User: The target is RaiA, a ribosome-associated translation inhibitor from Lentisphaerota, or possibly one domain of it.

Its sequence is: MSVTISVKNGNISETLKEYAQNKAAKLIEDFPRITTVTIVLDMQKTRSKAEIIVRAKQTDIEADAETYDMYESVDTIIEKAYAQLKKQHDKITEHRKA

The starting minibinder, of 89 residues, is: MSRRLTEEEYEEYRREQRREARELSPDERRTRFGNVSLDYAAFLSARGYSHDALRDEVVEDGRGFGASEAVIRENLAILARLLRKHAFP

Modelled complex:
């Protein structure tokens, strides 16, 4: 399992990097089928964009968010990824009757 | 592993960001204020500072960036949501 934080434009602080890493680690704890998590941060002049790409054994998901604040954008993509992963988890569990 | 900043280094960074913001448009300044202030709040949270201390620093940054009272309140609402979700360590 691996977490990658990538910066497309601008610079990020070590604090923001640690924040994103910790959020991704919690996601992996809740969904052990995850193999990689990539978070891409784009620090534009008027917008803070975050994107998450999650690779798992049976599915891949992605989400993005764009706000004034990178911490809110990171929080939002994690919430979106969680929702998508839970939906896929529930679908897998439902089909195990066979 | 990236090098962590000391509190003194972080204070210098904040002063530089406030200075640079004087040359930015209002929208750019708003974004810079949001990112710098919440970044520092996260830094202080990791060091065990109280939620009141975090809020005080966001207000101080707002004053230093020349943000309106409304913009400061909006940024404080974001902080409150992050704290309620236990998003900061």
């Amino acid at each position: 399992m691996s977490v990658t934080i990538s910066v497309k434009n601008g610079n990020i602080s070590e604090t923001l990097k640690e924040y994103a890493q910790n959020k991704a680690a919690k996601l992996i704890e809740d969904f052990p089928r995850i193999t990689t998590v990539t978070i891409v941060l784009d620090m534009q002049k008027t917008r803070s964009k975050a994107e998450i790409i999650v690779r798992a054994k049976q599915t891949d998901i992605e989400a993005d968010a764009e706000t004034y604040d990178m911490y809110e954008s990171v929080d939002t993509i994690i919430e979106k990824a969680y929702a998508q992963l839970k939906k896929q988890h529930d679908k897998i569990t439902e089909h195990r009757k066979a | 592993m990236s090098r962590r900043l000391t509190e003194e280094e972080y204070e210098e960074y904040r002063r530089e960001q406030r200075r640079e913001a004087r040359e930015l448009s209002p929208d750019e300044r708003r974004t810079r204020f949001g990112n710098v202030s919440l970044d520092y709040a996260a830094f202080l949270s990791a060091r065990g500072y109280s939620h009141d201390a975090l809020r005080d620093e966001v207000v101080e940054d707002g004053r230093g960036f020349g943000a309106s009272e409304a913009v400061i309140r909006e940024n404080l609402a974001i902080l409150a949501r992050l704290l309620r979700k236990h998003a900061f360590p």

Where does it sit?

Expert: The site spans target helices bearing Y19, Y71 and E72, the loop around T46 with its flanking strands, and loop residues such as S13 and Y68. The binder meets it mainly with helices 2 and 4 and its C-terminal loop. Every structure and binding outcome here comes from computation rather than experiment.

User: The first step is D39S in the binder. What happens?

Expert: Predicted binding is weaker. D39, on helix 2, hydrogen-bonds to target S13 and Y71 and rests against that tyrosine. The variant cannot be placed reliably, perhaps because serine is too short to bridge those partners. The starting sequence remains the working design.

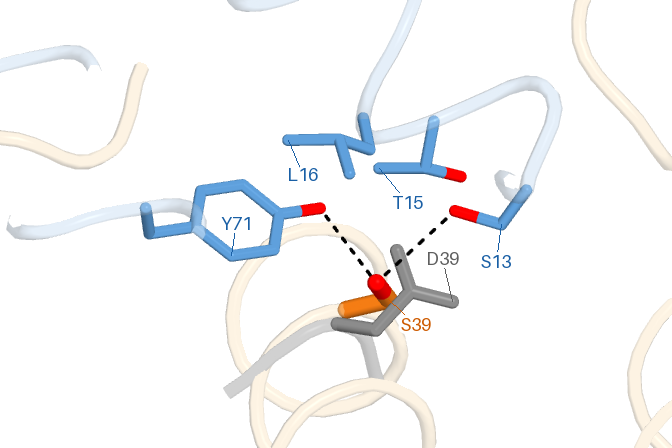
D39S, with the old side chain gray, the new one orange, and target S13, T15, L16 and Y71 blue. These views use one predicted model apiece and draw its polar contacts as dashes; the text counts only contacts that most of the models share.

User: What about T31Q?

Expert: Predicted binding is improved, and T31Q enters the working design. On helix 2, threonine touches target T46 and Y68 and hydrogen-bonds to the T46 backbone. Glutamine keeps both neighbors, adds R47, and hydrogen-bonds instead to S48 and the backbones of Q44 and R47. Its longer reach and amide tip seem to suit this loop. Elsewhere, binder L82 trades target D75 for Y19, binder R81 loses its salt bridge to E72, and binder K85 approaches the like-charged K23.

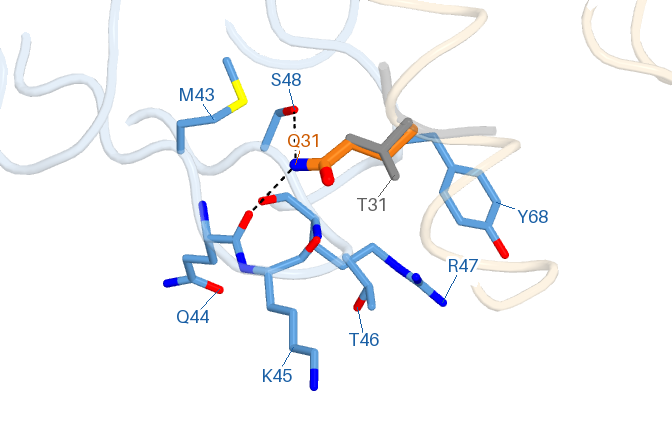
T31Q beside target Q44, T46, R47, S48 and Y68.

User: And Q31E at the same position?

Expert: This is predicted to be very damaging, and no dependable complex emerges. Glutamate has glutamine's shape but cannot donate hydrogen bonds, so it probably fails to reproduce the network with target Q44, R47 and S48.

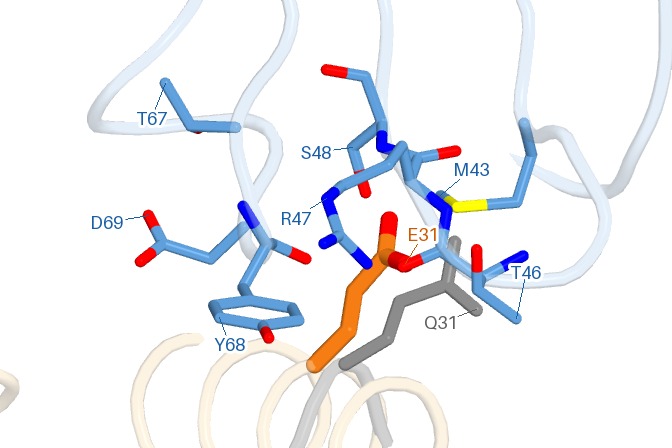
Q31E overlaid on the earlier pose, near target T46, R47, S48 and Y68.

User: How does L82E fare?

Expert: Predicted binding is far weaker. L82, on helix 4, lies against target Y19 and Y71. The variant's placement is uncertain, but a carboxylate would likely pay heavily for shedding water beside those rings.

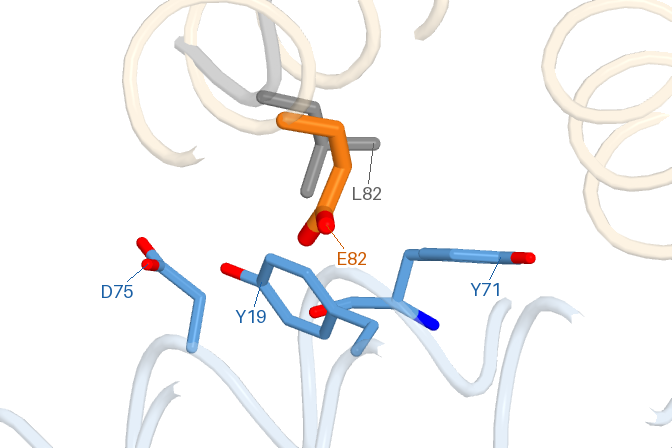
L82E overlaid on the earlier pose, with target Y19, Y71 and D75.

User: What does D27M/P89N do?

Expert: The pair is predicted to be harmful. D27, on helix 2, touches target T46, forms a salt bridge with R47 and hydrogen-bonds to Y68, whereas methionine keeps only T46. Terminal P89 grazes target E18, and asparagine finds no lasting partner. Binder Q31 also loses some packing, though R81 regains its salt bridge. Losing the aspartate's polar bonds is a plausible cause, but the edits are not separated.

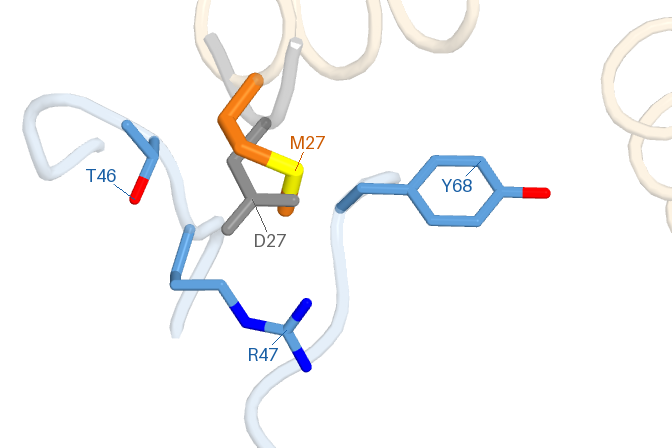
D27M with target T46, R47 and Y68.

User: And E74K/I78F?

Expert: Predicted binding is greatly reduced, leaving the binder without a clear placement. Both positions are on helix 4, where E74 has no steady partner and I78 rests against target D69 and E72. The ring may be too bulky, or the charge reversal may unsettle the binder. Neither edit can be blamed alone.

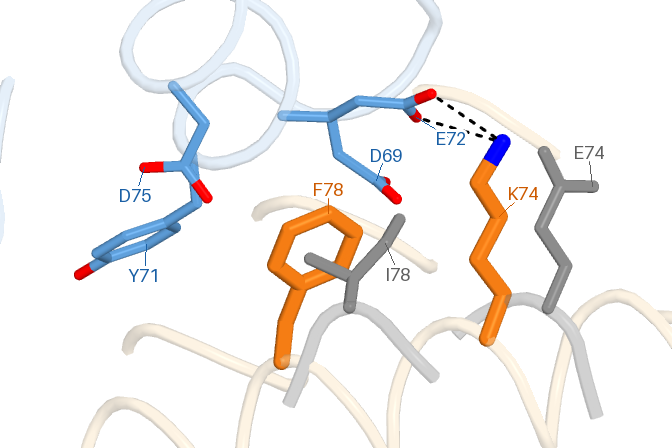
E74K/I78F near target D69, Y71, E72 and D75.

User: What comes of Q31L?

Expert: It is predicted to be very harmful, with no trustworthy pose. Leucine's side chain cannot make glutamine's hydrogen bonds to the target loop and S48. Taken with threonine and glutamate, this suggests that the position needs both reach and a hydrogen-bond donor.

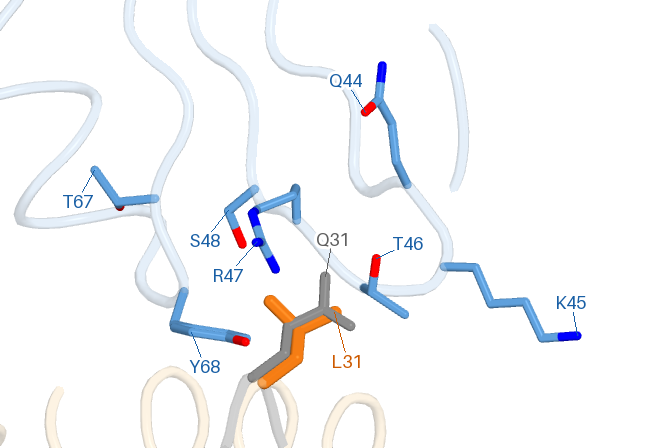
Q31L beside target Q44, T46, R47, S48 and Y68.

User: How about N35R?

Expert: Predicted binding is much weaker. N35, on helix 2, touches target M43 and hydrogen-bonds to S48 and the backbones of Y68 and M70. Arginine is probably too long for this close fit, although its own contacts cannot be established.

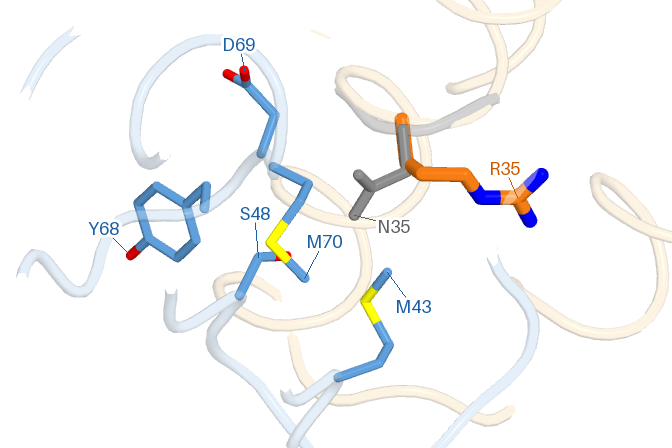
N35R overlaid on the earlier pose, among target M43, S48, Y68 and M70.

User: What happens with L82F?

Expert: The edit is predicted to be highly damaging, and the binding arrangement becomes uncertain. Phenylalanine is hydrophobic like leucine, but larger and flatter. Since glutamate also fares badly, the space by target Y19 and Y71 appears to select for shape as well as nonpolar character.

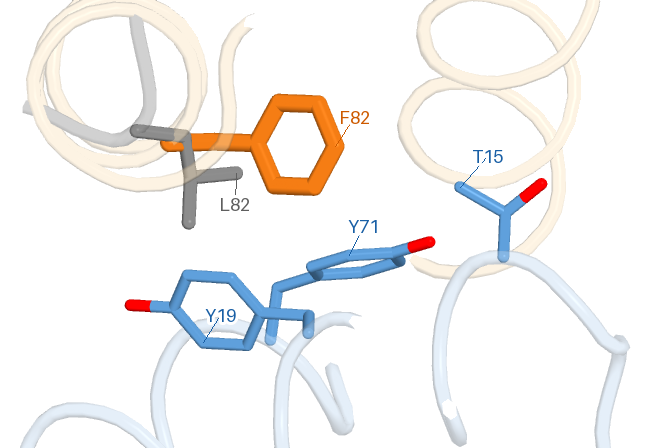
L82F overlaid on the earlier pose, with target T15, Y19 and Y71.

User: And I78E/A87H?

Expert: Predicted binding is sharply reduced, with no reliable structure to inspect. Binder I78 sits against acidic target D69 and E72, which could repel glutamate. A87, in the binder's C-terminal loop, touches target Y19, where histidine could be crowded. Either or both may be responsible.

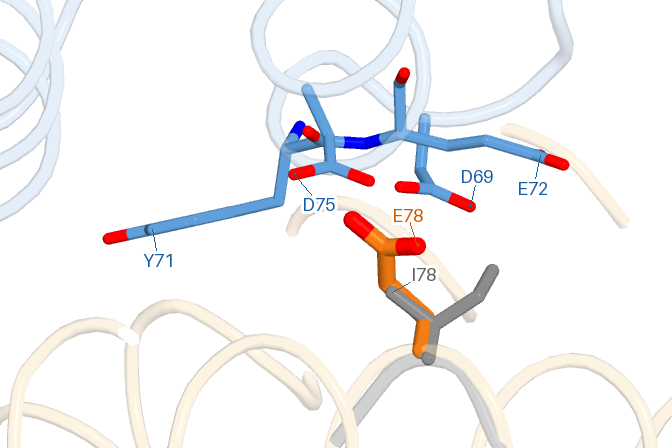
I78E overlaid on the earlier pose, near target D69, Y71, E72 and D75.

User: What does A42D do?

Expert: It is predicted to be very harmful. A42, on helix 2, sets its methyl group against target T15. The variant does not dock convincingly, possibly because aspartate partly buries a charge just one turn from the binder's own D39.

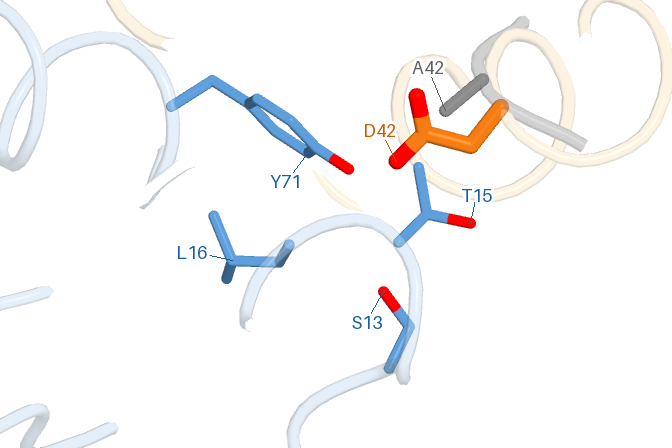
A42D overlaid on the earlier pose, with target S13, T15, L16 and Y71.

User: How does E74I fare?

Expert: Predicted binding is far weaker, and the pose is unresolved. E74, on helix 4, makes no persistent contact with the target, so the contacts do not explain this result.

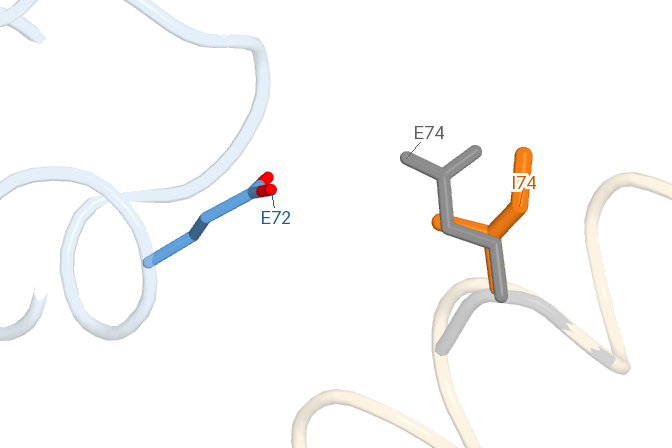
E74I overlaid on the earlier pose, with target E72.

User: What about E28R?

Expert: This step is predicted to be severely damaging. E28, on helix 2, lies against target K45. Arginine would put a positive charge beside that lysine, so repulsion is a reasonable inference, though there is no firm pose to confirm it.

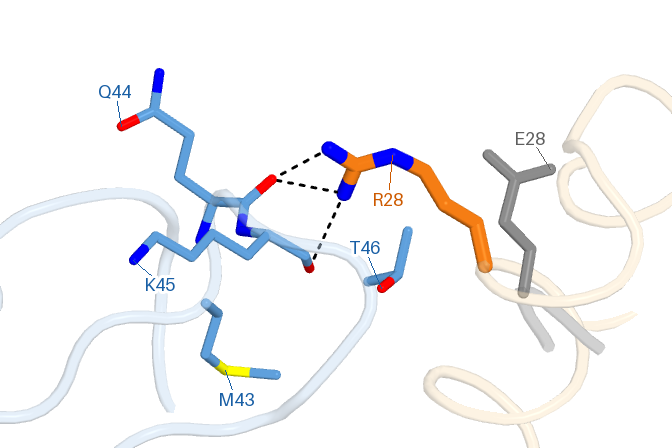
E28R beside target M43, Q44, K45 and T46.

User: And L38E?

Expert: Predicted binding is greatly reduced, and the variant finds no well-defined position. L38, on helix 2, leans on target D69 and Y71. Glutamate would remove nonpolar surface from the ring and bring like charge toward D69, both probably costly.

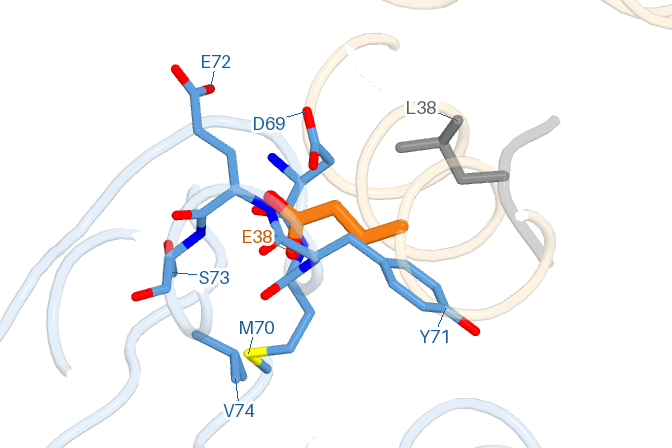
L38E overlaid on the earlier pose, near target D69, M70, Y71 and E72.

User: What happens with A42V?

Expert: Predicted binding is much stronger, and A42V joins T31Q in the working design. Valine keeps alanine's contact with target T15 and also reaches Y71. A little more nonpolar bulk seems to fill a space that alanine leaves open and that suits aspartate poorly. Binder R81 also regains its salt bridge with target E72, while binder K85 is no longer close to K23 and binder A87 loses contact with Y19.

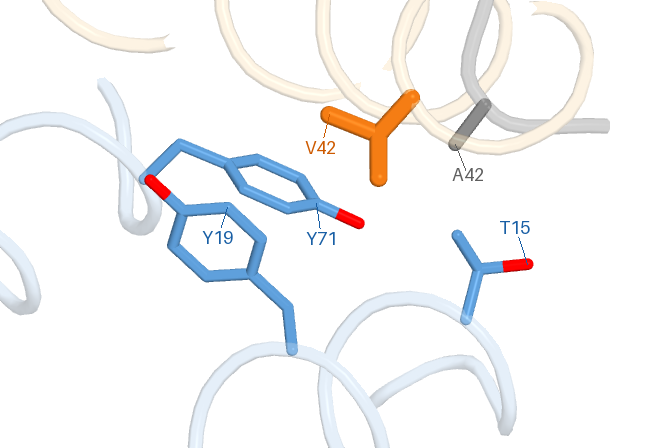
A42V with target T15, Y19 and Y71.

User: How about M1H?

Expert: Predicted binding is reduced. M1, in the binder's N-terminal loop, shares a backbone hydrogen bond with target S13. Histidine only brushes I12, S13 and E14, and binder N35 loses contact with target D69. Because the lost bond joins backbones, the side chain presumably acts indirectly, through how the terminus lies.

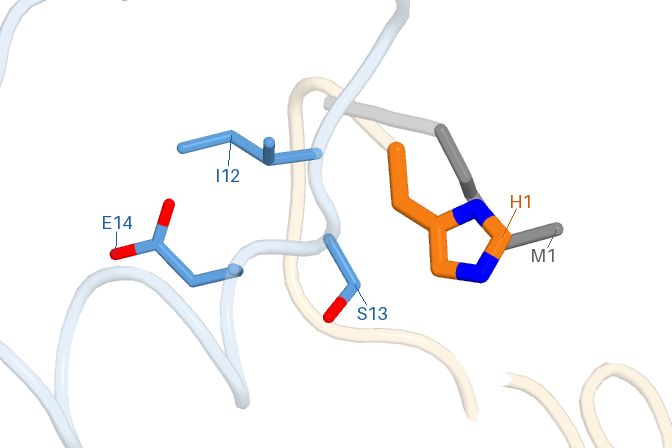
M1H beside target I12, S13 and E14.

User: What comes of I78Y?

Expert: It is predicted to be very damaging. Isoleucine touches target E72. Tyrosine keeps that contact, adds Y71, and hydrogen-bonds to D75 and the Y71 backbone, but binder R81 loses its salt bridge to E72. That loss, or the cost of fitting a large ring, may outweigh the gains. Extra contacts alone do not guarantee a better prediction.

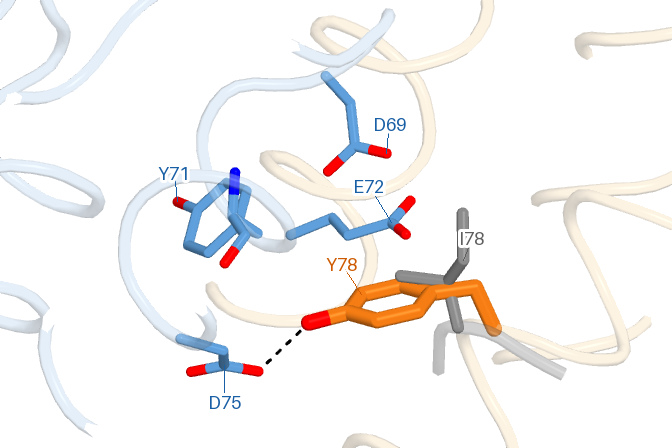
I78Y among target D69, Y71, E72 and D75.

User: And S2N/N75M?

Expert: The pair is predicted to be advantageous, and both edits enter the working design. In the N-terminal loop, S2 skims target I12 and E14, and asparagine adds a faint touch on K17. On helix 4, N75 has no steady partner, while methionine just reaches target D69. Elsewhere, binder R30 gains a salt bridge with D69 and binder F88 meets target Y82, though binder N35 loses its Y68 backbone bond and D69 contact. The benefit may be indirect, and neither edit can take sole credit.

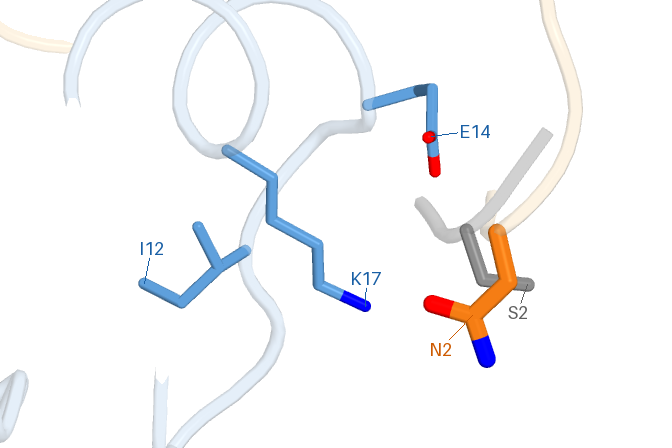
S2N near target I12, E14 and K17.

User: What does L38V do?

Expert: Predicted binding is much weaker, with no convincing complex, so leucine stays. Valine is nonpolar but shorter and branches closer to the backbone, and it may not reach target D69 and Y71. Together with L38E, this suggests that both length and hydrophobicity matter.

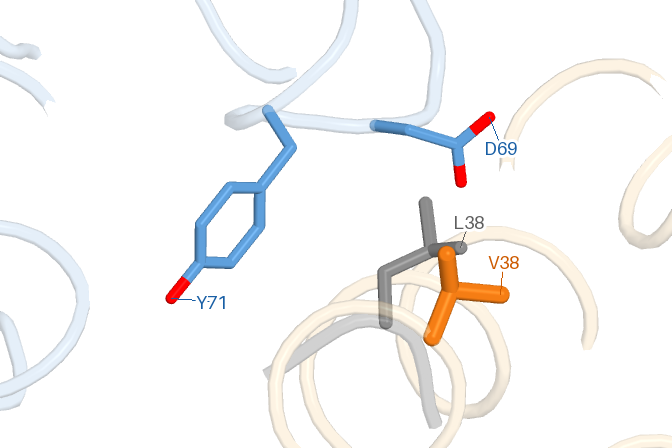
L38V overlaid on the earlier pose, with target D69 and Y71.

User: Where does that leave the design?

Expert: The best design overall carries S2N/T31Q/A42V/N75M. Its predicted binding is far stronger than the starting design's, and its interface is modelled with confidence.

Its sequence is: MNRRLTEEEYEEYRREQRREARELSPDERRQRFGNVSLDYAVFLSARGYSHDALRDEVVEDGRGFGASEAVIREMLAILARLLRKHAFP

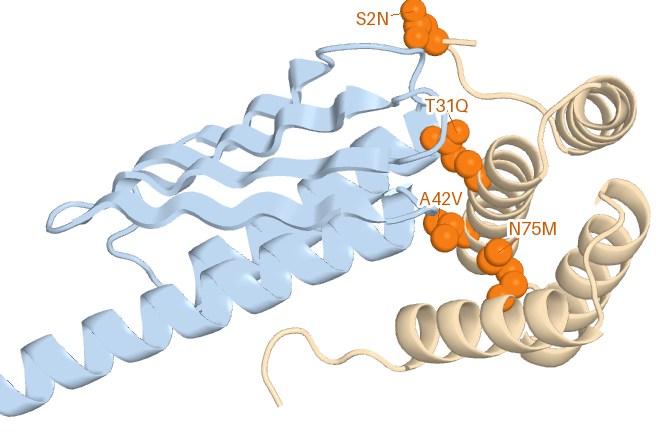
The final complex, with the target pale blue, the binder pale orange and the changed side chains as orange spheres.

User: What does this target want from a binder?

Expert: The predictions favor a closely fitted nonpolar patch around target Y71, formed by binder L38, V42 and L82. Size is specific to each position: valine beats alanine at 42 but cannot replace leucine at 38, and phenylalanine cannot replace leucine at 82.

Beside that patch, they favor well-placed polar groups on helix 2: glutamine at 31 for the target's loop backbone and S48, asparagine at 35 for S48 and the M70 backbone, and aspartate at 39 for S13 and Y71. Binder D27 and E28 meet target Y68 and K45. Around the edges, binder R4, R30 and R81 pair with target E18, D69 and E72, binder I78 rests against E72, and binder F88 lies against target K26, L27 and Y82, although the arginines and F88 are not tested by edits.

The predictions argue against acidic side chains in the nonpolar patch, arginine at binder 28 or 35, glutamate or leucine at 31, and tyrosine, perhaps any large ring, at 78. They also favor keeping binder M1, E74 and the N2/M75 pair, since even positions with little direct contact can shift predicted binding.